# Tuning an antibody Fv against a Niabella histidine kinase

The starting design is an antibody Fv that sits across helices and a loop of a histidine kinase from Niabella, possibly a single domain of that protein. Every structure and outcome here comes from computation, and no affinity has been measured.

Target sequence: MKSSFFEYNSASPSPTRPLKTLVIDDESDMYYLLRNILKQRGIEALFAGSIEEGLQVLEANPDTFLVFLDNRLPDGLGFQCISLLKEITAVTVVMMTAYDTSYDRKMALNNGADDFIGKPFTKETILKMIDQTLLQRTS

Starting design: VH: EVQLVESGGGLVQPGGSLRLSCAASGYTGDVDDLNWVRQAPGKGLEWMGWIMEIFGSAIYADSVKGRFTFSLDTSKSTAYLQMNSLRAEDTAVYYCARIDFSLQRSYWGQGTLVTVSS VL: DIQMTQSPSSLSASVGDRVTITCKASQNVFKLLAWYQQKPGKAPKALIYSASKLASGVPYRFSGSGSGTDFTLTISSLQPEDFATYYCQQGFGFTFTFGQGTKVEIK

The two are predicted to dock like this:
Amino acid sequence: MKSSFFEYNSASPSPTRPLKTLVIDDESDMYYLLRNILKQRGIEALFAGSIEEGLQVLEANPDTFLVFLDNRLPDGLGFQCISLLKEITAVTVVMMTAYDTSYDRKMALNNGADDFIGKPFTKETILKMIDQTLLQRTS
Amino acid sequence: EVQLVESGGGLVQPGGSLRLSCAASGYTGDVDDLNWVRQAPGKGLEWMGWIMEIFGSAIYADSVKGRFTFSLDTSKSTAYLQMNSLRAEDTAVYYCARIDFSLQRSYWGQGTLVTVSS
Amino acid sequence: DIQMTQSPSSLSASVGDRVTITCKASQNVFKLLAWYQQKPGKAPKALIYSASKLASGVPYRFSGSGSGTDFTLTISSLQPEDFATYYCQQGFGFTFTFGQGTKVEIK
């Protein structure tokens, strides 16, 4: 039986919390849909129903790696607030829109979003995006 | 290079109507939003409103709501400002602008003068 | 609509002076605040975005600060080309209102 005193002095990393995302959308049905999808990867989904709430939640959770951002919110336009989100933490911002057109994709990317998802989306689309984002973080 | 050119300004009598155009060039893809800003002689800048294709409608400042209508023809990369029931206090230089706080940039036209007088 | 109040409305200054202009929002606009310079007969030119970020090509004597409701534009050493009118503009919410402007005149 080996002595534990010689092996224990290195600082071990604490167990990490589950990875976090934030859904900023005024429709709670969107949050529940995304939460159920993300649960398949063991990923926590936080919710904010407005831009102001989203900024507050992100400030309290700076380990959030991805924000799903709707472009029309009760207190403003989501794409204009992308810079505010990114100043809080290094976060991937994915815009969500009800229209899946080349115009909407260009609009999202031109305003500094990292990616874009049209509504309605599939579980497969969300999981592929998550997997790709996580791969970029660990590479 | 992004360029915005306003046109259609001129002299009009009170109660009259006028339509301004804002032609855009140098964009990657279609023009998708524009702001209208005016400045009365010797006065400050007044934001009049914004039209965005993604919303299918415009947002108007209270001062112009009901009398002015924004529209966007993405096939022509042109925005329009229809002004009705014009008043002397609508005399101003009218600018169209793309203002983007998220990308930290703005593009402004040179302005077109509208004069409302008898 | 969010109201933006600038002060002073005008000021007289000499070349080399430090100039400070303030802007107050009627509600929280976070850092979504821009500063513009306008010379007679010209369209406005952006100086500062996001309350403190210098626009491309703008001299370092211009600086901005603030967050929330209270914002400041500073010109550290006024130059002859800086005599102009300055405007703040907020970009939060659905309306993007300007302050009333501050005219900087040669003393």

Numbering is sequential along each chain, with no antibody scheme applied. VH Trp50 and Phe55, with VL Phe92 and Phe94, cover the target loop from Arg72 to Leu77. VH Asp32 and Ile54 meet target Tyr103, while VH CDR3 reaches target Asn110 and Asn111. VL Phe30 and Leu32 share target Leu84, and VL Lys53 forms a salt bridge with target Glu87. This is the first working design, and each mutant is built from and compared with whichever design is best so far.

## VH I54T + VL G93Q

The predicted interface after I54T + G93Q is far less stable. VH Ile54, in CDR2, normally rests against target Tyr103 and Asp104, and VL Gly93 skims the target loop and Gln80. The mutant has no reliable placement, so its contacts are unknown. Threonine offers less nonpolar surface and glutamine adds bulk where space may be tight, so either could be responsible.

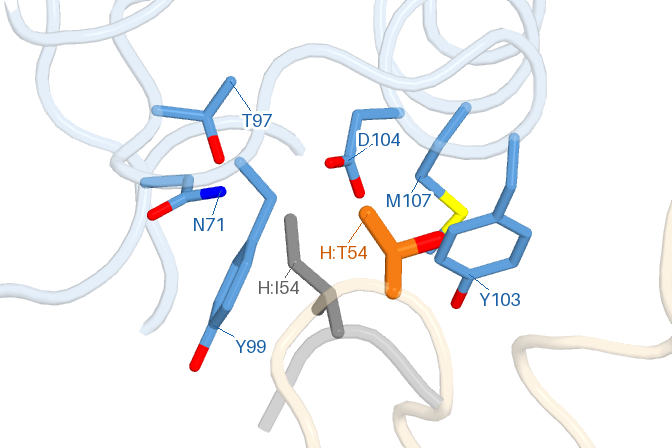
VH I54T is overlaid on the earlier pose near target Tyr103, Asp104 and Met107, with the old side chain gray, the new one orange and target residues blue. Dashes in these pictures mark polar contacts in a single prediction; the discussion ignores those that don't recur across predictions.

## VH F55Q + L103D + VL L32Y

For predicted binding, this combination is harmful. In the working design, VH Phe55 lies against target Arg72 and Leu77, VH Leu103 against target Asn110, and VL Leu32 against target Leu84. Each edit makes a hydrophobic side chain more polar, which may make it costlier to bury, but there is no trustworthy pose to check that against.

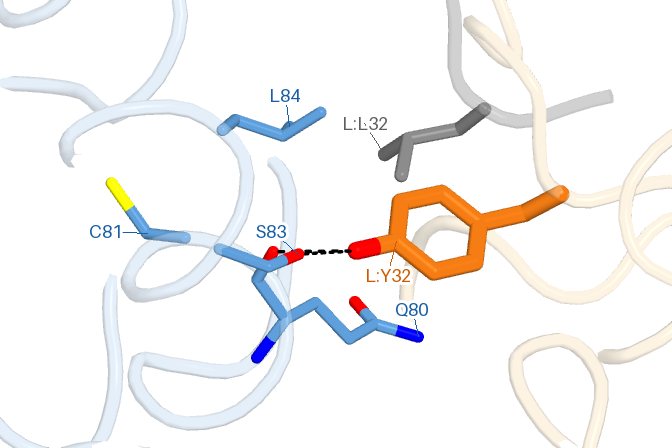
VL L32Y is shown beside target Gln80, Cys81, Ser83 and Leu84.

## VL F92P

I'd call F92P a heavy loser for predicted binding. The VL Phe92 ring spans target Ile51, Asp75 and Cys81, and the mutant cannot be placed with confidence. Proline removes that broad surface and restricts the CDR3 backbone, so both packing and loop shape may suffer.

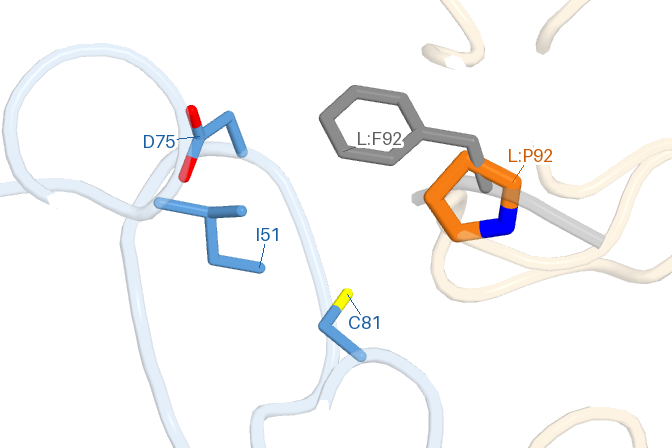
VL F92P is shown with target Ile51, Asp75 and Cys81.

## VH S102A

The modelled interface after S102A is far less stable. VH Ser102, in CDR3, sits against target Asn111, while the alanine version finds no dependable pose. Only a hydroxyl is removed, which suggests a polar or structural role for it, though the starting contact doesn't explain so large a drop.

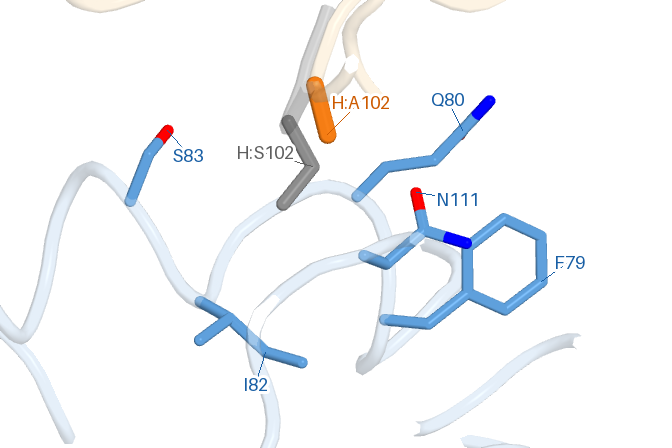
VH S102A is shown near target Gln80, Ser83 and Asn111.

## VL L32V + G93N

For computed binding, L32V + G93N is very harmful, and the pose becomes uncertain. Valine is shorter than VL Leu32 and may fall short of target Leu84. Asparagine puts a side chain at VL position 93, where glycine's small size or backbone freedom may matter. The effects can't be separated here.

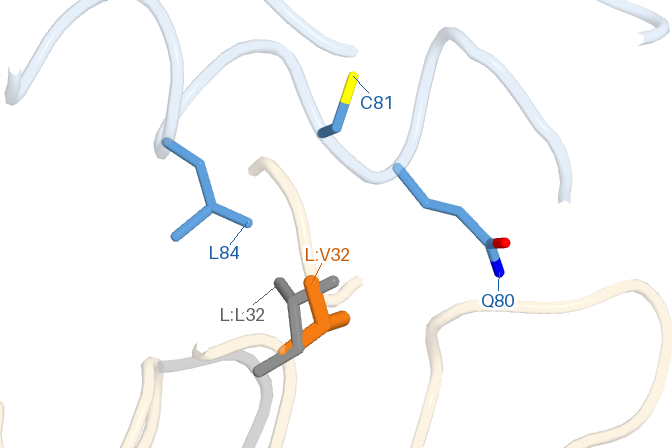
VL L32V is shown beside target Gln80, Cys81 and Leu84.

## VH D33Y + F55V + VL L32F

I'd call this set a loser for predicted binding. It adds rings at VH Asp33, which only grazes target Met107, and at VL Leu32, next to target Leu84. It also removes the VH Phe55 ring from target Arg72 and Leu77. With no reliable pose, crowding and lost packing are both possible explanations.

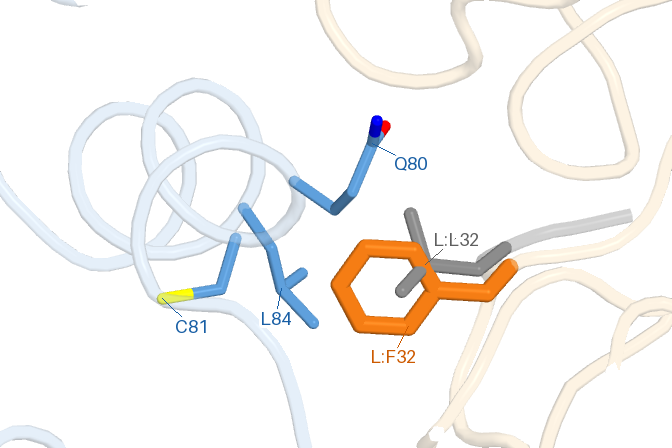
VL L32F is shown with target Gln80, Cys81 and Leu84.

## VH M52W + VL F92T

The predicted interface after M52W + F92T is much less stable. Flexible VH Met52 fits against target Phe79, where a rigid tryptophan might be too large. Threonine, meanwhile, offers far less surface than VL Phe92 presents to target Ile51, Asp75 and Cys81. The mutant's placement is too uncertain to show which matters more.

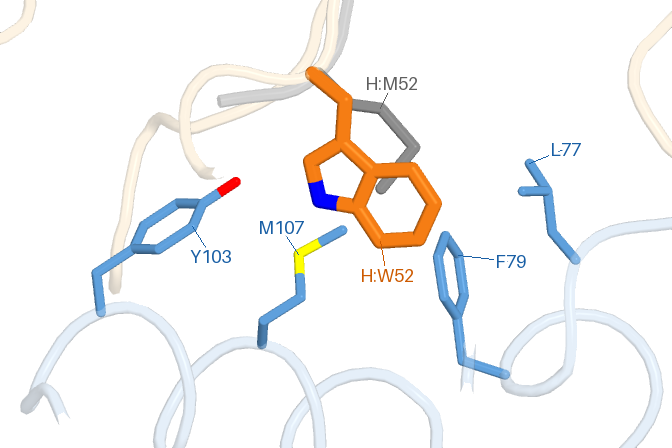
VH M52W is overlaid on the earlier pose among target Leu77, Phe79, Tyr103 and Met107.

## VH V31I + S57E + VL F94Y

For predicted binding, these edits are beneficial, and all are carried into the working design. VH Ser57 has no steady contact, whereas Glu57 forms a salt bridge with target Arg72. VL Tyr94 keeps a ring against target Gly76 and Leu77 and adds hydrogen bonds to the target backbone at Leu73 and Gly76. Loops often leave backbone groups available to a hydroxyl in this way. VH position 31 has no steady contact before or after.

Elsewhere, VH Phe101 settles against target Leu77, Phe79 and Met107. VH Met52 and Leu103 lose their packing, and VH Asp32 loses its backbone hydrogen bond to target Tyr103. The new polar contacts plausibly explain the gain, but no single edit can claim it.

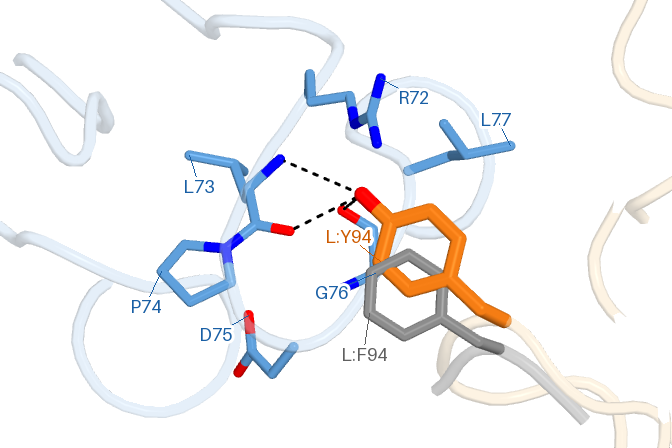
VL F94Y is shown along the target loop from Arg72 to Leu77.

## VH S102P + Q104M

I'd call S102P + Q104M a loser for modelled binding. VH position 102 swaps a faint contact with target Asn111 for faint ones with Gln80 and Ser83, and VH position 104 has no steady partner either way. VH Phe101 loses its hydrophobic contacts, which suggests a change in how CDR3 sits.

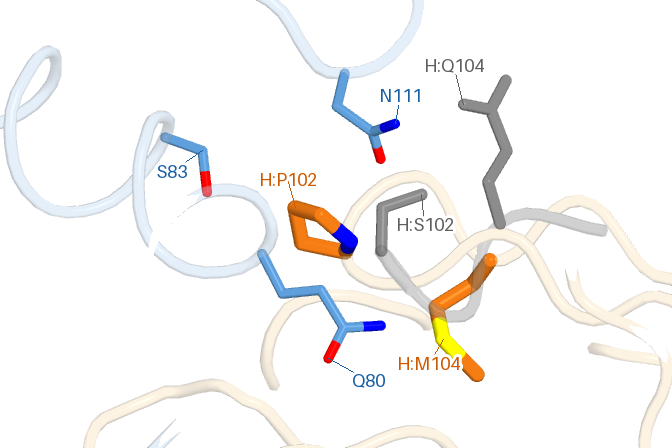
VH S102P + Q104M is shown with target Gln80, Ser83 and Asn111.

## VL F92V

The computed interface after F92V is less stable. VL Phe92 covers target Ile51 and Asp75, while Val92 instead makes a backbone-to-backbone hydrogen bond with target Leu77. The Fv shifts, gaining some contacts but pulling VH Phe55 off target Arg72 and Leu77. Since valine is also hydrophobic, I infer that the ring's size and shape matter here.

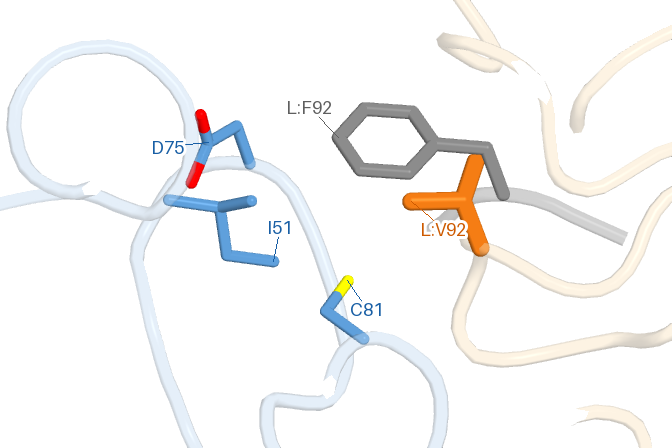
VL F92V is shown beside target Ile51, Asp75 and Cys81.

## VL F92R + G93L

For predicted binding, F92R + G93L is severely harmful, and no credible pose emerges. Arginine could in principle pair with target Asp75, but it also brings a charge to where VL Phe92 meets target Ile51. VL Gly93 now hydrogen bonds through its backbone to target Gln80, a close approach that leucine might obstruct.

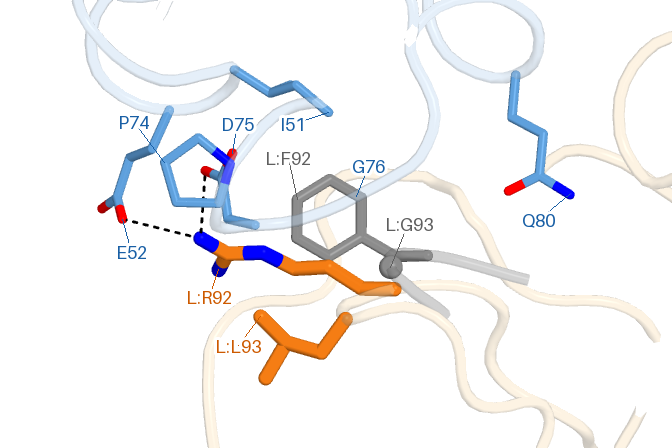
VL F92R + G93L is shown near target Ile51, Asp75, Gly76 and Gln80.

## VH D32Y + VL F30S + Y94F

I'd call this mutant a big loser for predicted binding. VH Asp32 contacts target Tyr103, but Tyr32 finds no steady partner. VL Phe30 covers target Glu52, Leu55 and Leu84, whereas Ser30 only brushes the leucines. VL Phe94 stays against target Gly76 and Leu77 without the tyrosine's hydrogen bonds. The pose shifts too, and any of these losses could contribute.

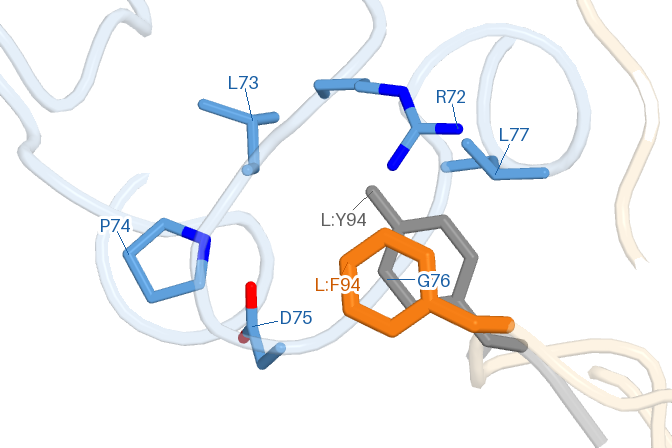
VL Y94F is shown along the target loop from Arg72 to Leu77.

## VH I54R + VL Y94I

The modelled interface after I54R + Y94I is about as stable as before, so the working design stays. VH Arg54 keeps target Tyr103 and trades Asp104 for Phe116. VL Ile94 loses the loop hydrogen bonds and retains only target Gly76. In the shifted pose, VH Phe55 leaves target Arg72 and Leu77 for Phe79, Met95 and Thr97. That new packing may offset the losses, so the VL Tyr94 hydroxyl doesn't look essential in every pose.

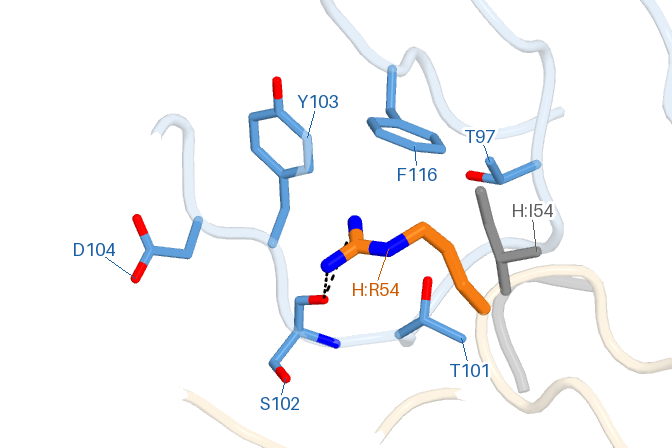
VH I54R is shown near target Tyr103, Asp104 and Phe116, with the earlier binder overlaid on the mutant's pose.

## VH G29L + I99L

For computed binding, G29L + I99L is beneficial, and both edits join the working design. Neither position has a steady target contact before or after, so the effect appears indirect, perhaps through loop shape or packing within VH. VH Ser102 now hydrogen bonds to target Ser83 and the Gln80 backbone, and VH Arg105 to target Asn111. VH Phe101 gives up its hydrophobic contacts, which seem dispensable once CDR3 has this polar attachment.

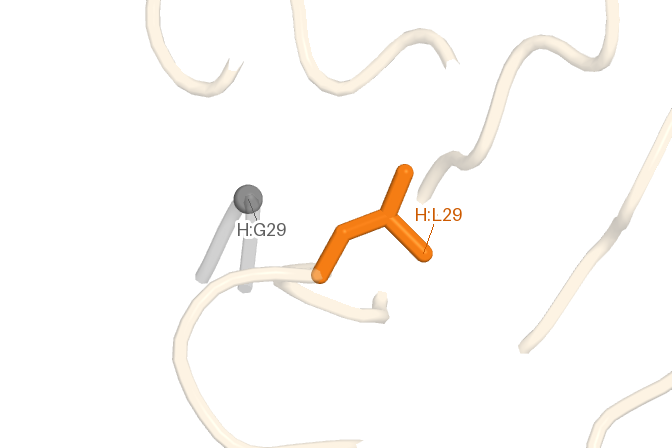
VH G29L is shown with the earlier binder overlaid on the mutant's pose and no target residue close enough to draw.

## VH S102P

I'd call S102P a loser for predicted binding. VH Ser102 hydrogen bonds to target Gln80 and Ser83, while Pro102 merely grazes Ser83. VH Arg105 also loses its bond to target Asn111. Proline has neither a hydroxyl nor a backbone NH to donate. Taken with the alanine result, this suggests that serine's hydroxyl is what suits the position.

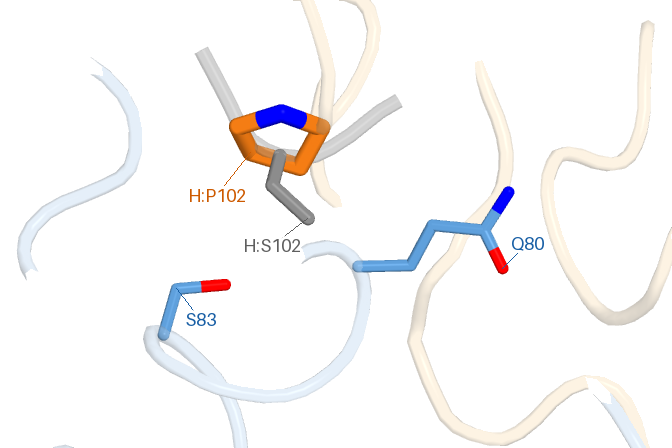
VH S102P is shown beside target Gln80 and Ser83.

## VH D33V

The predicted interface after D33V is more stable, and the edit is carried forward. VH Asp33 has no steady contact in the working design, and Val33 only lightly touches target Phe79. Its neighbours change more: VH Ile31 gains target Lys106, VH Met52 regains target Phe79, and VH Ile54 gains target Met107, although VH Phe55 loses target Asn71. Removing a carboxylate beside this largely hydrophobic patch may let the surrounding loops settle closer.

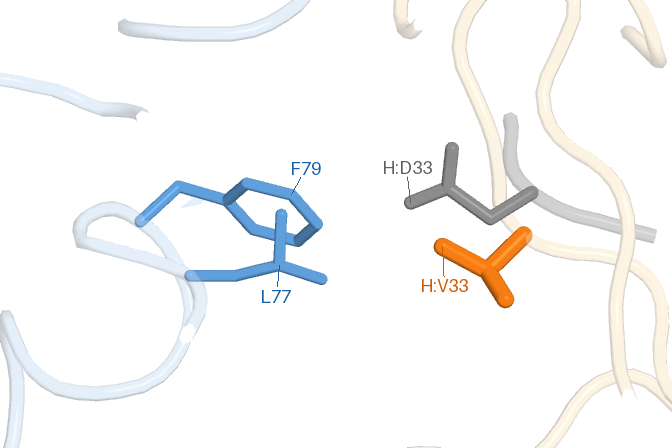
VH D33V is shown with target Leu77 and Phe79.

## VH F55E + S102D + VL L32F

For modelled binding, this combination is harmful. VH Phe55 holds target Arg72 and Leu77, but Glu55 ends up against target Tyr103, close to the like charge of Asp104. VH Asp102 loses the serine's hydrogen bonds and has no steady contact. VL Phe32 keeps target Leu84 and adds Gln80, and VH Phe101 returns to the interface. The VH edits look the likelier culprits, though neither is tested alone.

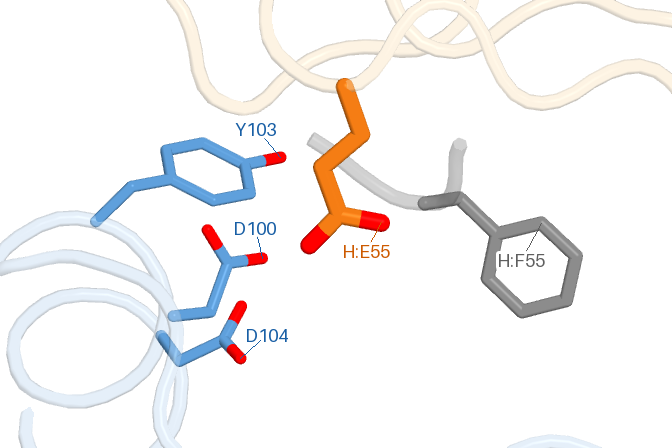
VH F55E is shown near target Asp100, Tyr103 and Asp104, with the earlier binder overlaid on the mutant's pose.

## VH G29L + V31I + D33V + S57E + I99L + VL F94Y

The best design overall carries these edits. Its predicted binding is far better than that of the starting design, and its interface is modelled with confidence.

Final design: VH: EVQLVESGGGLVQPGGSLRLSCAASGYTLDIDVLNWVRQAPGKGLEWMGWIMEIFGEAIYADSVKGRFTFSLDTSKSTAYLQMNSLRAEDTAVYYCARLDFSLQRSYWGQGTLVTVSS VL: DIQMTQSPSSLSASVGDRVTITCKASQNVFKLLAWYQQKPGKAPKALIYSASKLASGVPYRFSGSGSGTDFTLTISSLQPEDFATYYCQQGFGYTFTFGQGTKVEIK

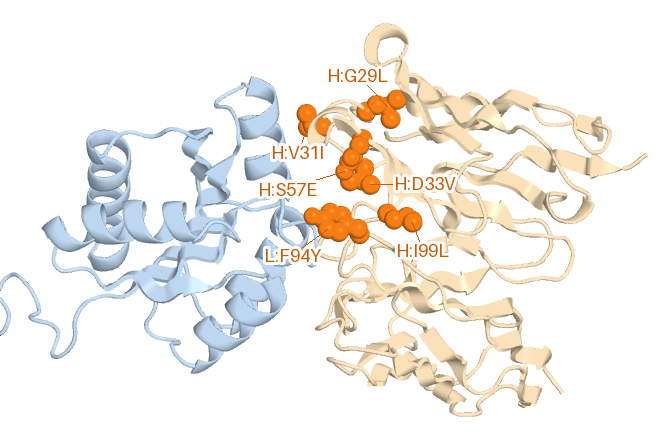
The whole final complex is shown with the target pale blue, the binder pale orange and side chains that differ from the start as orange spheres.

## What this target wants from a binder

Around the target loop from Arg72 to Leu77, the predictions favor aromatic rings at VH Trp50, VH Phe55, VL Phe92 and VL Tyr94. The tyrosine also offers a hydroxyl to the loop backbone, and VH Glu57 offers an acid to target Arg72. Those edits arrive together, so their individual worth is uncertain.

Target Phe79, Tyr103 and Met107 appear best served by nonpolar side chains at VH Ile31, Met52 and Ile54, with uncharged VH Val33 alongside. VL Phe30 and Leu32 cover target Leu84, while VL Lys31 and Lys53 pair with target Glu87. In VH CDR3, the favored arrangement uses hydrogen bonds, from Ser102 to target Gln80 and Ser83, and from Arg105 to target Asn110 and Asn111. Positions outside the interface may help arrange these loops.

The predictions argue most directly against replacing VL Phe92 or VH Ser102, where single edits lose ground. On weaker evidence from combined edits, they also discourage adding a side chain at VL Gly93, removing the ring at VH Phe55 or VL Phe30, and swapping out VL Leu32.